Interface mutations in a minibinder against a bacterial PIN domain-containing protein

Target, a bacterial PIN domain-containing protein: MLDTSTLVSAALRPDSIPYQALHAALRYCEVCASQETLAELKKVMGRAKFRAYLSDELRREFVAMVEGHVRLYPVRDEECFADHPACRDPKDNQFLALAYAAEADAVVSSDEDLLVLDPWGEVRILGSAAFLEALQQR

Starting minibinder: SISKLIKKIRKLVKTDPKKAEKLIKKAFRMQLKALKRVKKSGGKESVREEKRRLTDYYIWLLDVLREIQAANQ

Co-folded model of the target and the binder:
Amino acid sequence: MLDTSTLVSAALRPDSIPYQALHAALRYCEVCASQETLAELKKVMGRAKFRAYLSDELRREFVAMVEGHVRLYPVRDEECFADHPACRDPKDNQFLALAYAAEADAVVSSDEDLLVLDPWGEVRILGSAAFLEALQQR
Amino acid sequence: SISKLIKKIRKLVKTDPKKAEKLIKKAFRMQLKALKRVKKSGGKESVREEKRRLTDYYIWLLDVLREIQAANQ
């Protein structure tokens, strides 16, 4: 699972570490999403500040690529936080709840509020570079 | 093959960008349809290998679309 900022960074900067992490995740992993995480991606990608860097068509096709690859999971956040710490930012709890619902192996994020929680039960929370390194060791 | 189509689109970026835009839309539709079929087929190794190829071509198409965008600026 990749958080929204990692996906946006991949779209904005070809050949960057987040871009490479997304490519590898789509190629070798099952990438999970929820309706909420996809809605956030669409909202953030539509922000005016990105229009100078990304055409409307590029934004649409990037989102279509992500949607076409992901497996959707319904999210049940309340149960996972009985036994696992929640993120300080309530918006980021959706990524943890998704990882729990999907039984994900990893969350890829550069967000320090998420990264500090690693390891979150059986879930690793990794930056893009650490994720790429972990895939290579498999 | 899709790889021949992508190479054709890339050559057109500078010489006929309107044709490149038309063809790349077709290429994206082809890749999205193929990806949906592969997702329905399940987890055999041959299916996973086909998915990896479709992912690579989709990424390549996005790179070519960036080239078209740059040429129009």

All structures and effects on binding were inferred from computational predictions rather than measured.

For the D63E mutant, predicted affinity rose relative to the starting design. Glu63 kept the hydrogen bond that Asp63 had made to target Tyr19, while approaching the like charge of target Asp15. The longer side chain may have fitted better, although the contacts did not clearly explain the gain. This mutant became the baseline.

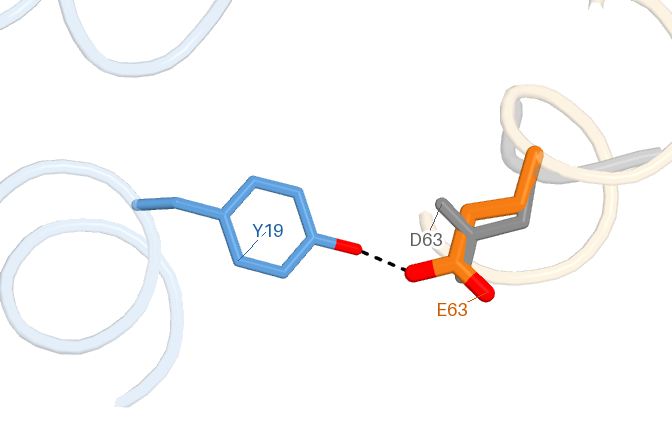
D63E beside target Tyr19, with the old side chain in gray, the new one in orange and the target in blue. Throughout, dashed lines are the polar contacts of just the one model drawn; some don't hold up in repeat predictions, and the text doesn't count them.

The K22R+Y58N change was predicted to hurt binding severely. Binder Lys22 had no lasting contact with the target, whereas Tyr58 had hydrogen-bonded to target Glu61 and rested against Met65. The mutant could not be placed reliably. Loss of the aromatic ring was the likelier cause, but neither mutation was tested alone.

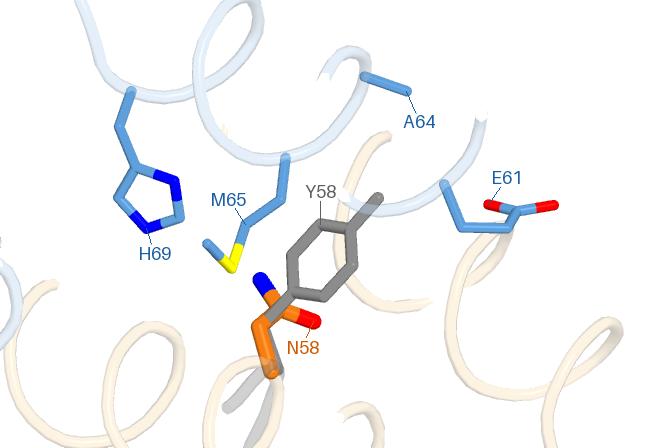
Y58N with target Glu61, Ala64, Met65 and His69.

With D56Q+Q69Y, the binder was expected to bind far less avidly, and no dependable binding mode emerged. Binder Asp56 had formed a hydrogen bond to target His23 and a salt bridge to Arg27, a charge pairing that glutamine cannot supply. Binder Gln69 had hydrogen-bonded to target Ser55 and touched Leu58, where tyrosine may have been too bulky.

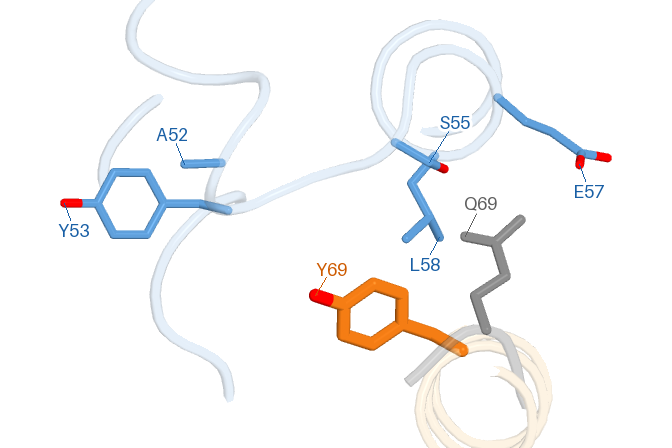
Q69Y overlaid on the earlier design's pose, near target Ser55, Glu57 and Leu58.

For the L35R+R52Q mutant, computed affinity fell sharply, and the geometry of the complex became uncertain. Binder Leu35 had lain against target Gly68 and His69, and binder Arg52 against target Arg27 and Tyr28. Putting a charge at the first site or shortening the side chain at the second could have disrupted this packing.

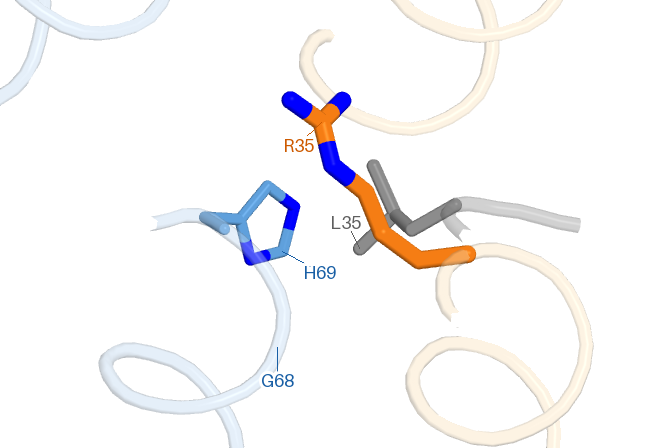
L35R with target Gly68 and His69.

The Y58S+L62V change greatly weakened modelled binding. Both smaller side chains still touched target Met65 but lost Glu61. Binder Ser58 hydrogen-bonded to target His69, and binder Val62 kept target Phe62 and reached Tyr19. Elsewhere, binder Lys51 and Thr55 lost their hydrogen bonds to target Leu26 and His69, respectively, suggesting that the helix sat differently without the larger residues.

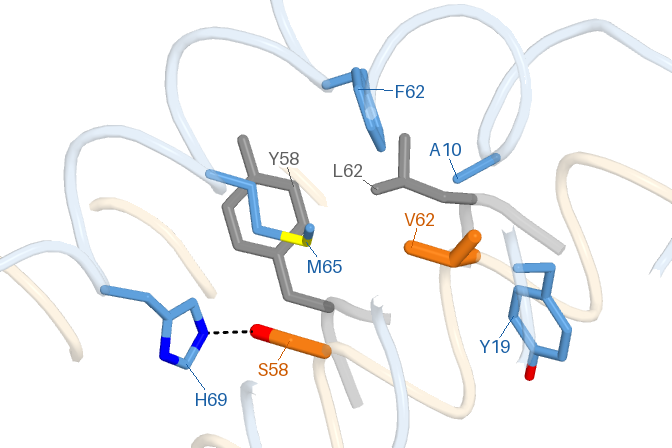
Y58S+L62V near target Tyr19, Phe62, Met65 and His69, with the old binder overlaid on the new pose.

With L35M+L65F, the binder was predicted to hold the target much less tightly. Met35 retained leucine's contact with target His69 but not with Gly68. Binder Phe65 kept target Glu57 and Leu58 and added Glu61, while binder Lys51 lost its hydrogen bond to the target Cys29 backbone. Both replacements were hydrophobic, so shape probably mattered at one or both sites.

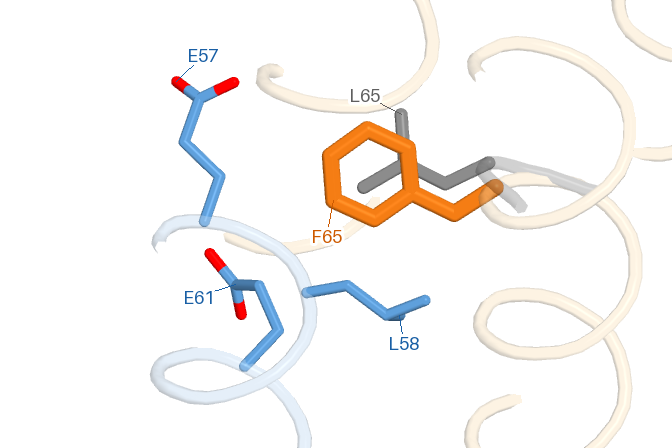
L65F with target Glu57, Leu58 and Glu61.

For the A34R+L35W mutant, predicted affinity dropped steeply, leaving no trustworthy model of the complex. Binder Ala34 had made no consistent contact, but Leu35 had met target Gly68 and His69. Packing against glycine brings a side chain close to the backbone, which may have left little room for tryptophan.

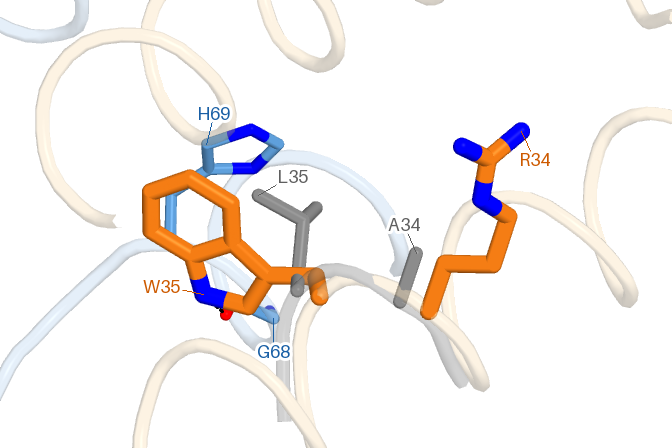
A34R+L35W with target Gly68 and His69.

The K39L+K51W change was computed to be very damaging to binding. Binder Lys39 had hydrogen-bonded to the target backbone at Gly68 and Val70, and binder Lys51 had done so at Leu26 and Cys29. The mutant's placement was unresolved, but a leucine side chain cannot donate such bonds, and tryptophan lacks lysine's flexible reach and charge.

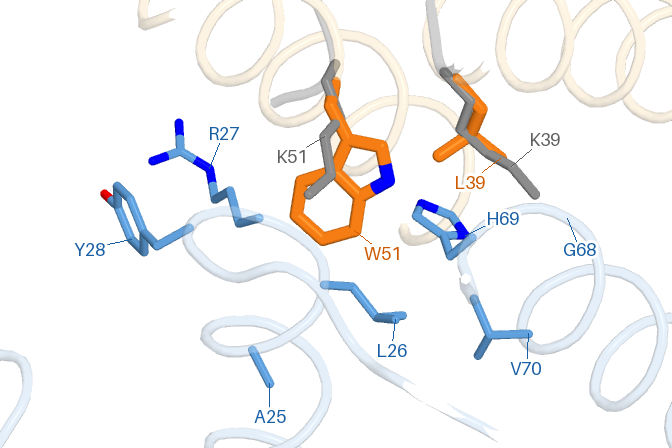
K39L+K51W overlaid on the earlier design's pose, near target Leu26, Arg27, Gly68 and Val70.

With R52E+Q69E, the binder was expected to bind less avidly. Glu52 preserved the packing against target Arg27 and Tyr28 and gained a salt bridge to Arg27. Binder Glu69 still hydrogen-bonded to target Ser55, but left Leu58 and sat near the negative charge of Glu57. That repulsion may have outweighed the new salt bridge.

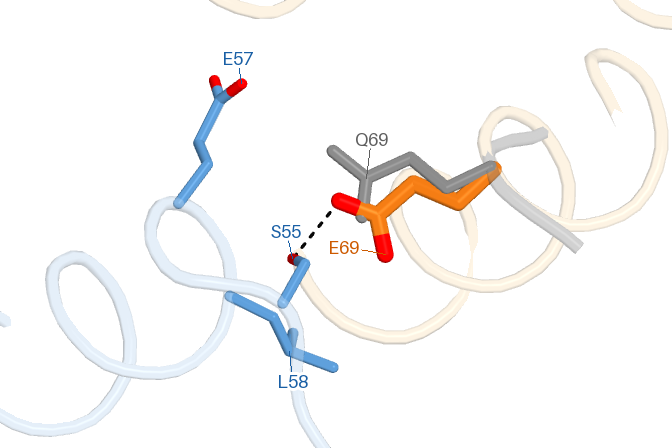
Q69E with target Ser55, Glu57 and Leu58.

For the L35D+K51W mutant, modelled affinity fell far below the baseline, and the binder found no convincing position. Aspartate put a short, charged side chain where leucine had covered target Gly68 and His69. Tryptophan again removed the amine that had bonded to the target backbone at Leu26 and Cys29. Either loss could have been responsible.

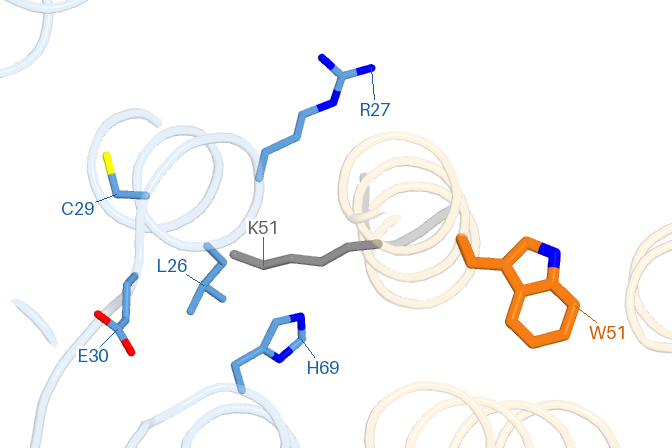
K51W overlaid on the earlier design's pose, near target Leu26, Arg27 and Cys29.

The Y57N+I59F change helped predicted binding. Binder Ile59 had contacted target Tyr19, His23 and Met65, and Phe59 extended this to Leu22 and Leu26, apparently filling a largely hydrophobic patch more completely. Binder position 57 made no persistent contact before or after, although a contribution from it could not be excluded. Both mutations joined the baseline.

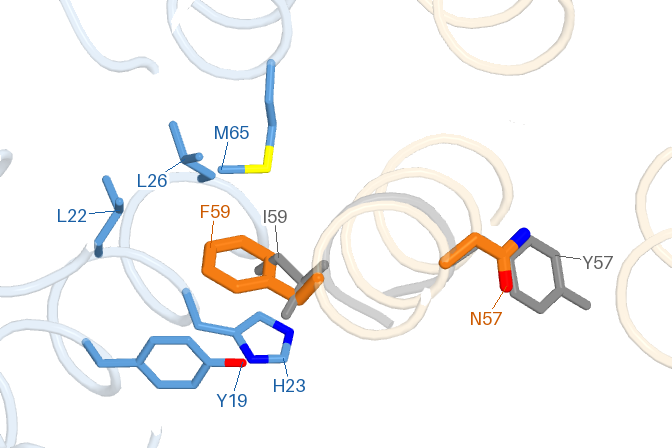
Y57N+I59F with target Tyr19, Leu22, His23, Leu26 and Met65.

With R66F+Q69V, the binder was predicted to bind much more weakly. Phe66 stayed against target Pro14 and Leu58 but lacked arginine's hydrogen bonds to the Ala11 and Leu12 backbone. Binder Val69 merely touched target Ser55, giving up hydrogen bonds to Ser55 and Glu57 and contact with Leu58. Nonpolar packing seemed a poor substitute for these polar interactions.

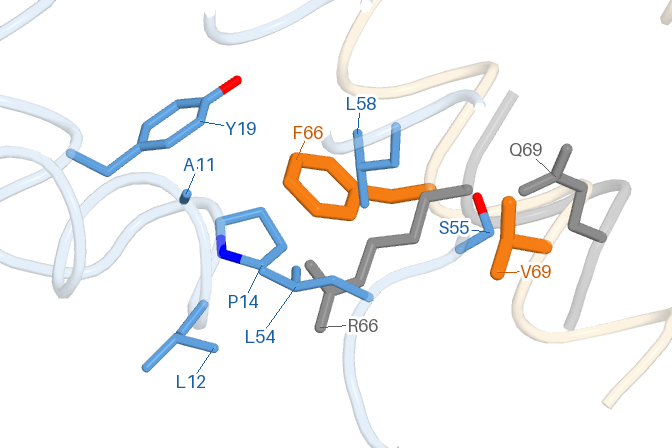
R66F+Q69V with target Ala11, Leu12, Pro14, Ser55 and Leu58.

For the E63D+Q69R mutant, computed affinity declined greatly. Binder Asp63 kept the hydrogen bond to target Tyr19 but no longer packed against it. Binder Arg69 traded glutamine's hydrogen bonds and its contact with target Leu58 for a salt bridge to Glu57. Binder Arg66 also lost its bond to the target Leu12 backbone, so charge pairing apparently could not offset a poorer local fit.

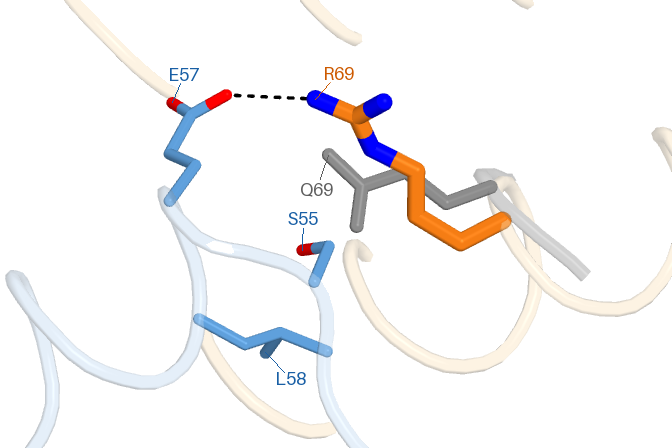
Q69R with target Ser55, Glu57 and Leu58.

The L32Q+E63L change improved modelled binding. Binder position 32 only grazed the target, at Ala64 and Gly68 before and at Glu61 and Ala64 afterward. Binder Leu63 gave up the contacts with target Tyr19 and settled against Pro14, suggesting that nonpolar packing could replace the hydrogen bond here. Both mutations were carried forward.

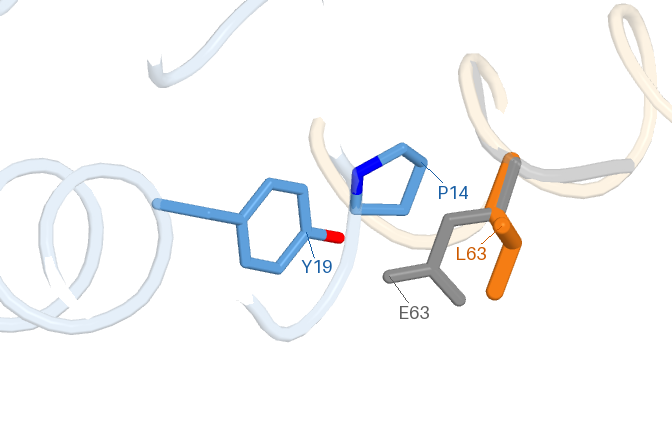
E63L with target Pro14 and Tyr19.

With K25R+Q31I, the binder was expected to bind more avidly. Lys25 had simply leaned on target Glu57, whereas Arg25 added a salt bridge, a plausible source of the gain. Binder Ile31, like the glutamine it replaced, made no regular contact. Binder Gln32 and Tyr58 also gained hydrogen bonds to the target Ala64 backbone and Glu61, respectively. The pair entered the baseline.

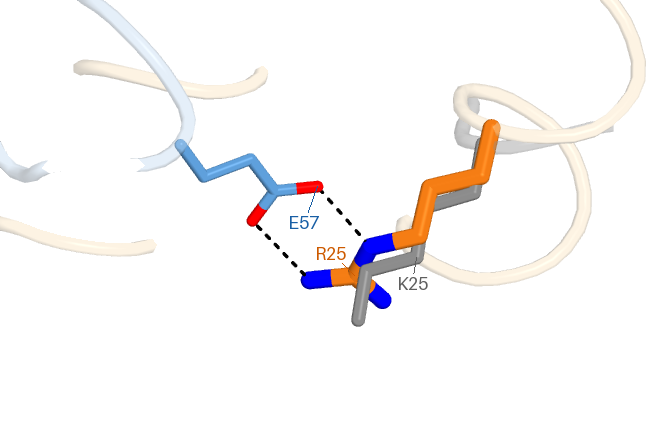
K25R with target Glu57.

For the R25S mutant, predicted affinity fell. Serine hydrogen-bonded to target Glu57 but lost the salt bridge and packing, and binder Glu21 now lay close to that same acidic residue. This single mutation supported the value of a long, positively charged side chain at binder position 25.

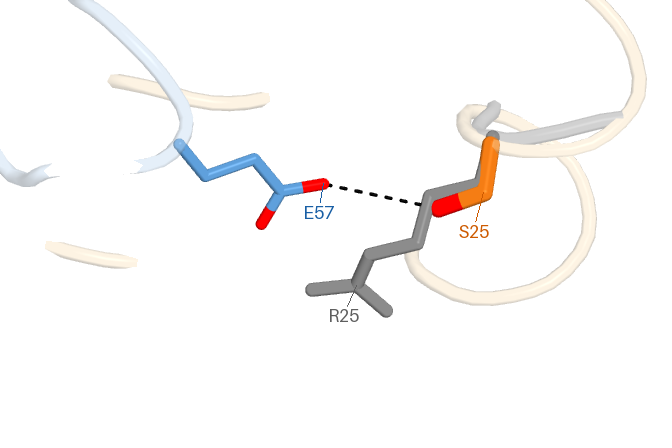
R25S with target Glu57.

The R52D+T55S change was computed to hurt binding. Binder Asp52 removed a like-charge approach to target Arg27 but no longer reached Tyr28. Binder Ser55 kept the hydrogen bond to target His69 and packed against it, but lost Leu26. Reduced coverage by the shorter side chains may have cost more than the charge relief returned.

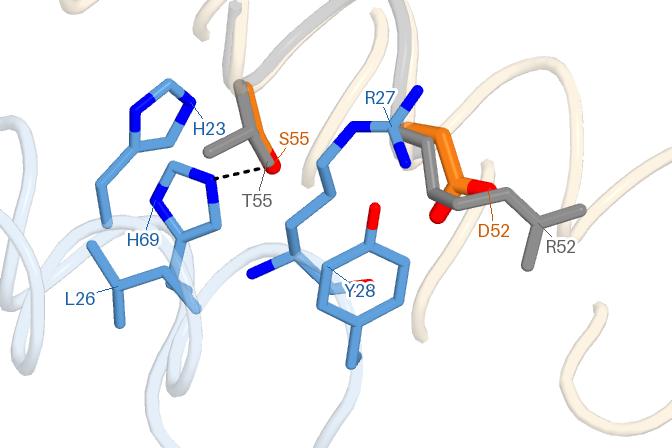
R52D+T55S with target Leu26, Arg27, Tyr28 and His69.

With F28L+Y58W, the binder was predicted to bind less tightly. Leu28 touched target Glu61, as phenylalanine had. Binder Trp58 lay against target Ala64, Met65 and His69 but lost tyrosine's hydrogen bond and packing with Glu61, and binder Gln32 lost its bond to the target Ala64 backbone. A larger ring may not have compensated for the missing hydroxyl.

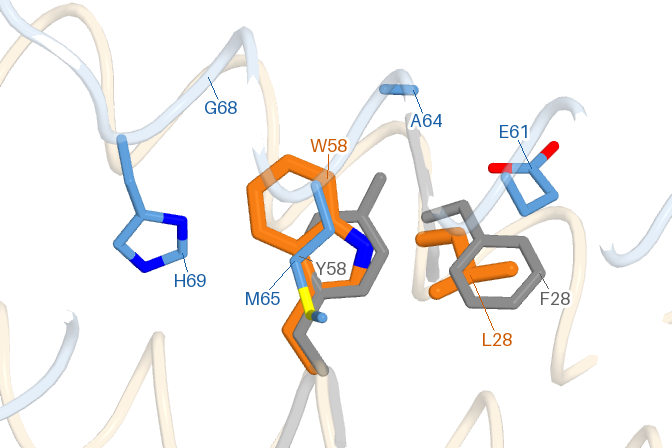
F28L+Y58W with target Glu61, Ala64, Met65 and His69.

The best design carried K25R+Q31I+L32Q+Y57N+I59F+D63L relative to the start and was predicted to bind far better, with a confidently modelled interface.

Final minibinder: SISKLIKKIRKLVKTDPKKAEKLIRKAFRMIQKALKRVKKSGGKESVREEKRRLTDNYFWLLLVLREIQAANQ

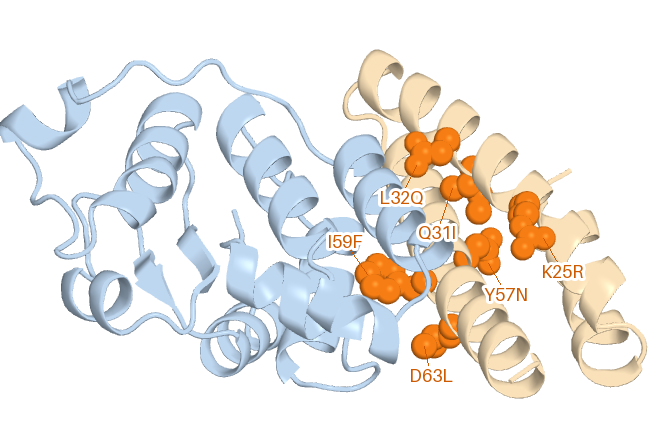
The final complex, with the target in pale blue, the binder in pale orange and the side chains that differ from the start as orange spheres.

Overall, the predictions favored a hydrophobic center on the binder's third helix. Binder Phe59 covered target Tyr19, Leu22, His23, Leu26 and Met65, while binder Tyr58 and Leu62 met target Glu61 and Met65. Leucine also suited binder positions 35, 63 and 65, facing target Gly68, Pro14 and Leu58, respectively.

Around this center, the favored design used long, basic side chains at binder positions 39, 51 and 66 to hydrogen-bond to the target backbone. Binder Arg25 paired with target Glu57, and binder Asp56 with target Arg27. Neutral polar residues fitted binder positions 55 (threonine) and 69 (glutamine).

The predictions disfavored mutants that shrank binder residues 25, 52, 55, 58 or 62, made the backbone-binding residues hydrophobic, or replaced Leu35, Tyr58 or Gln69, even when a new salt bridge formed. Because most mutations came in pairs, these preferences for individual positions remained largely inferences.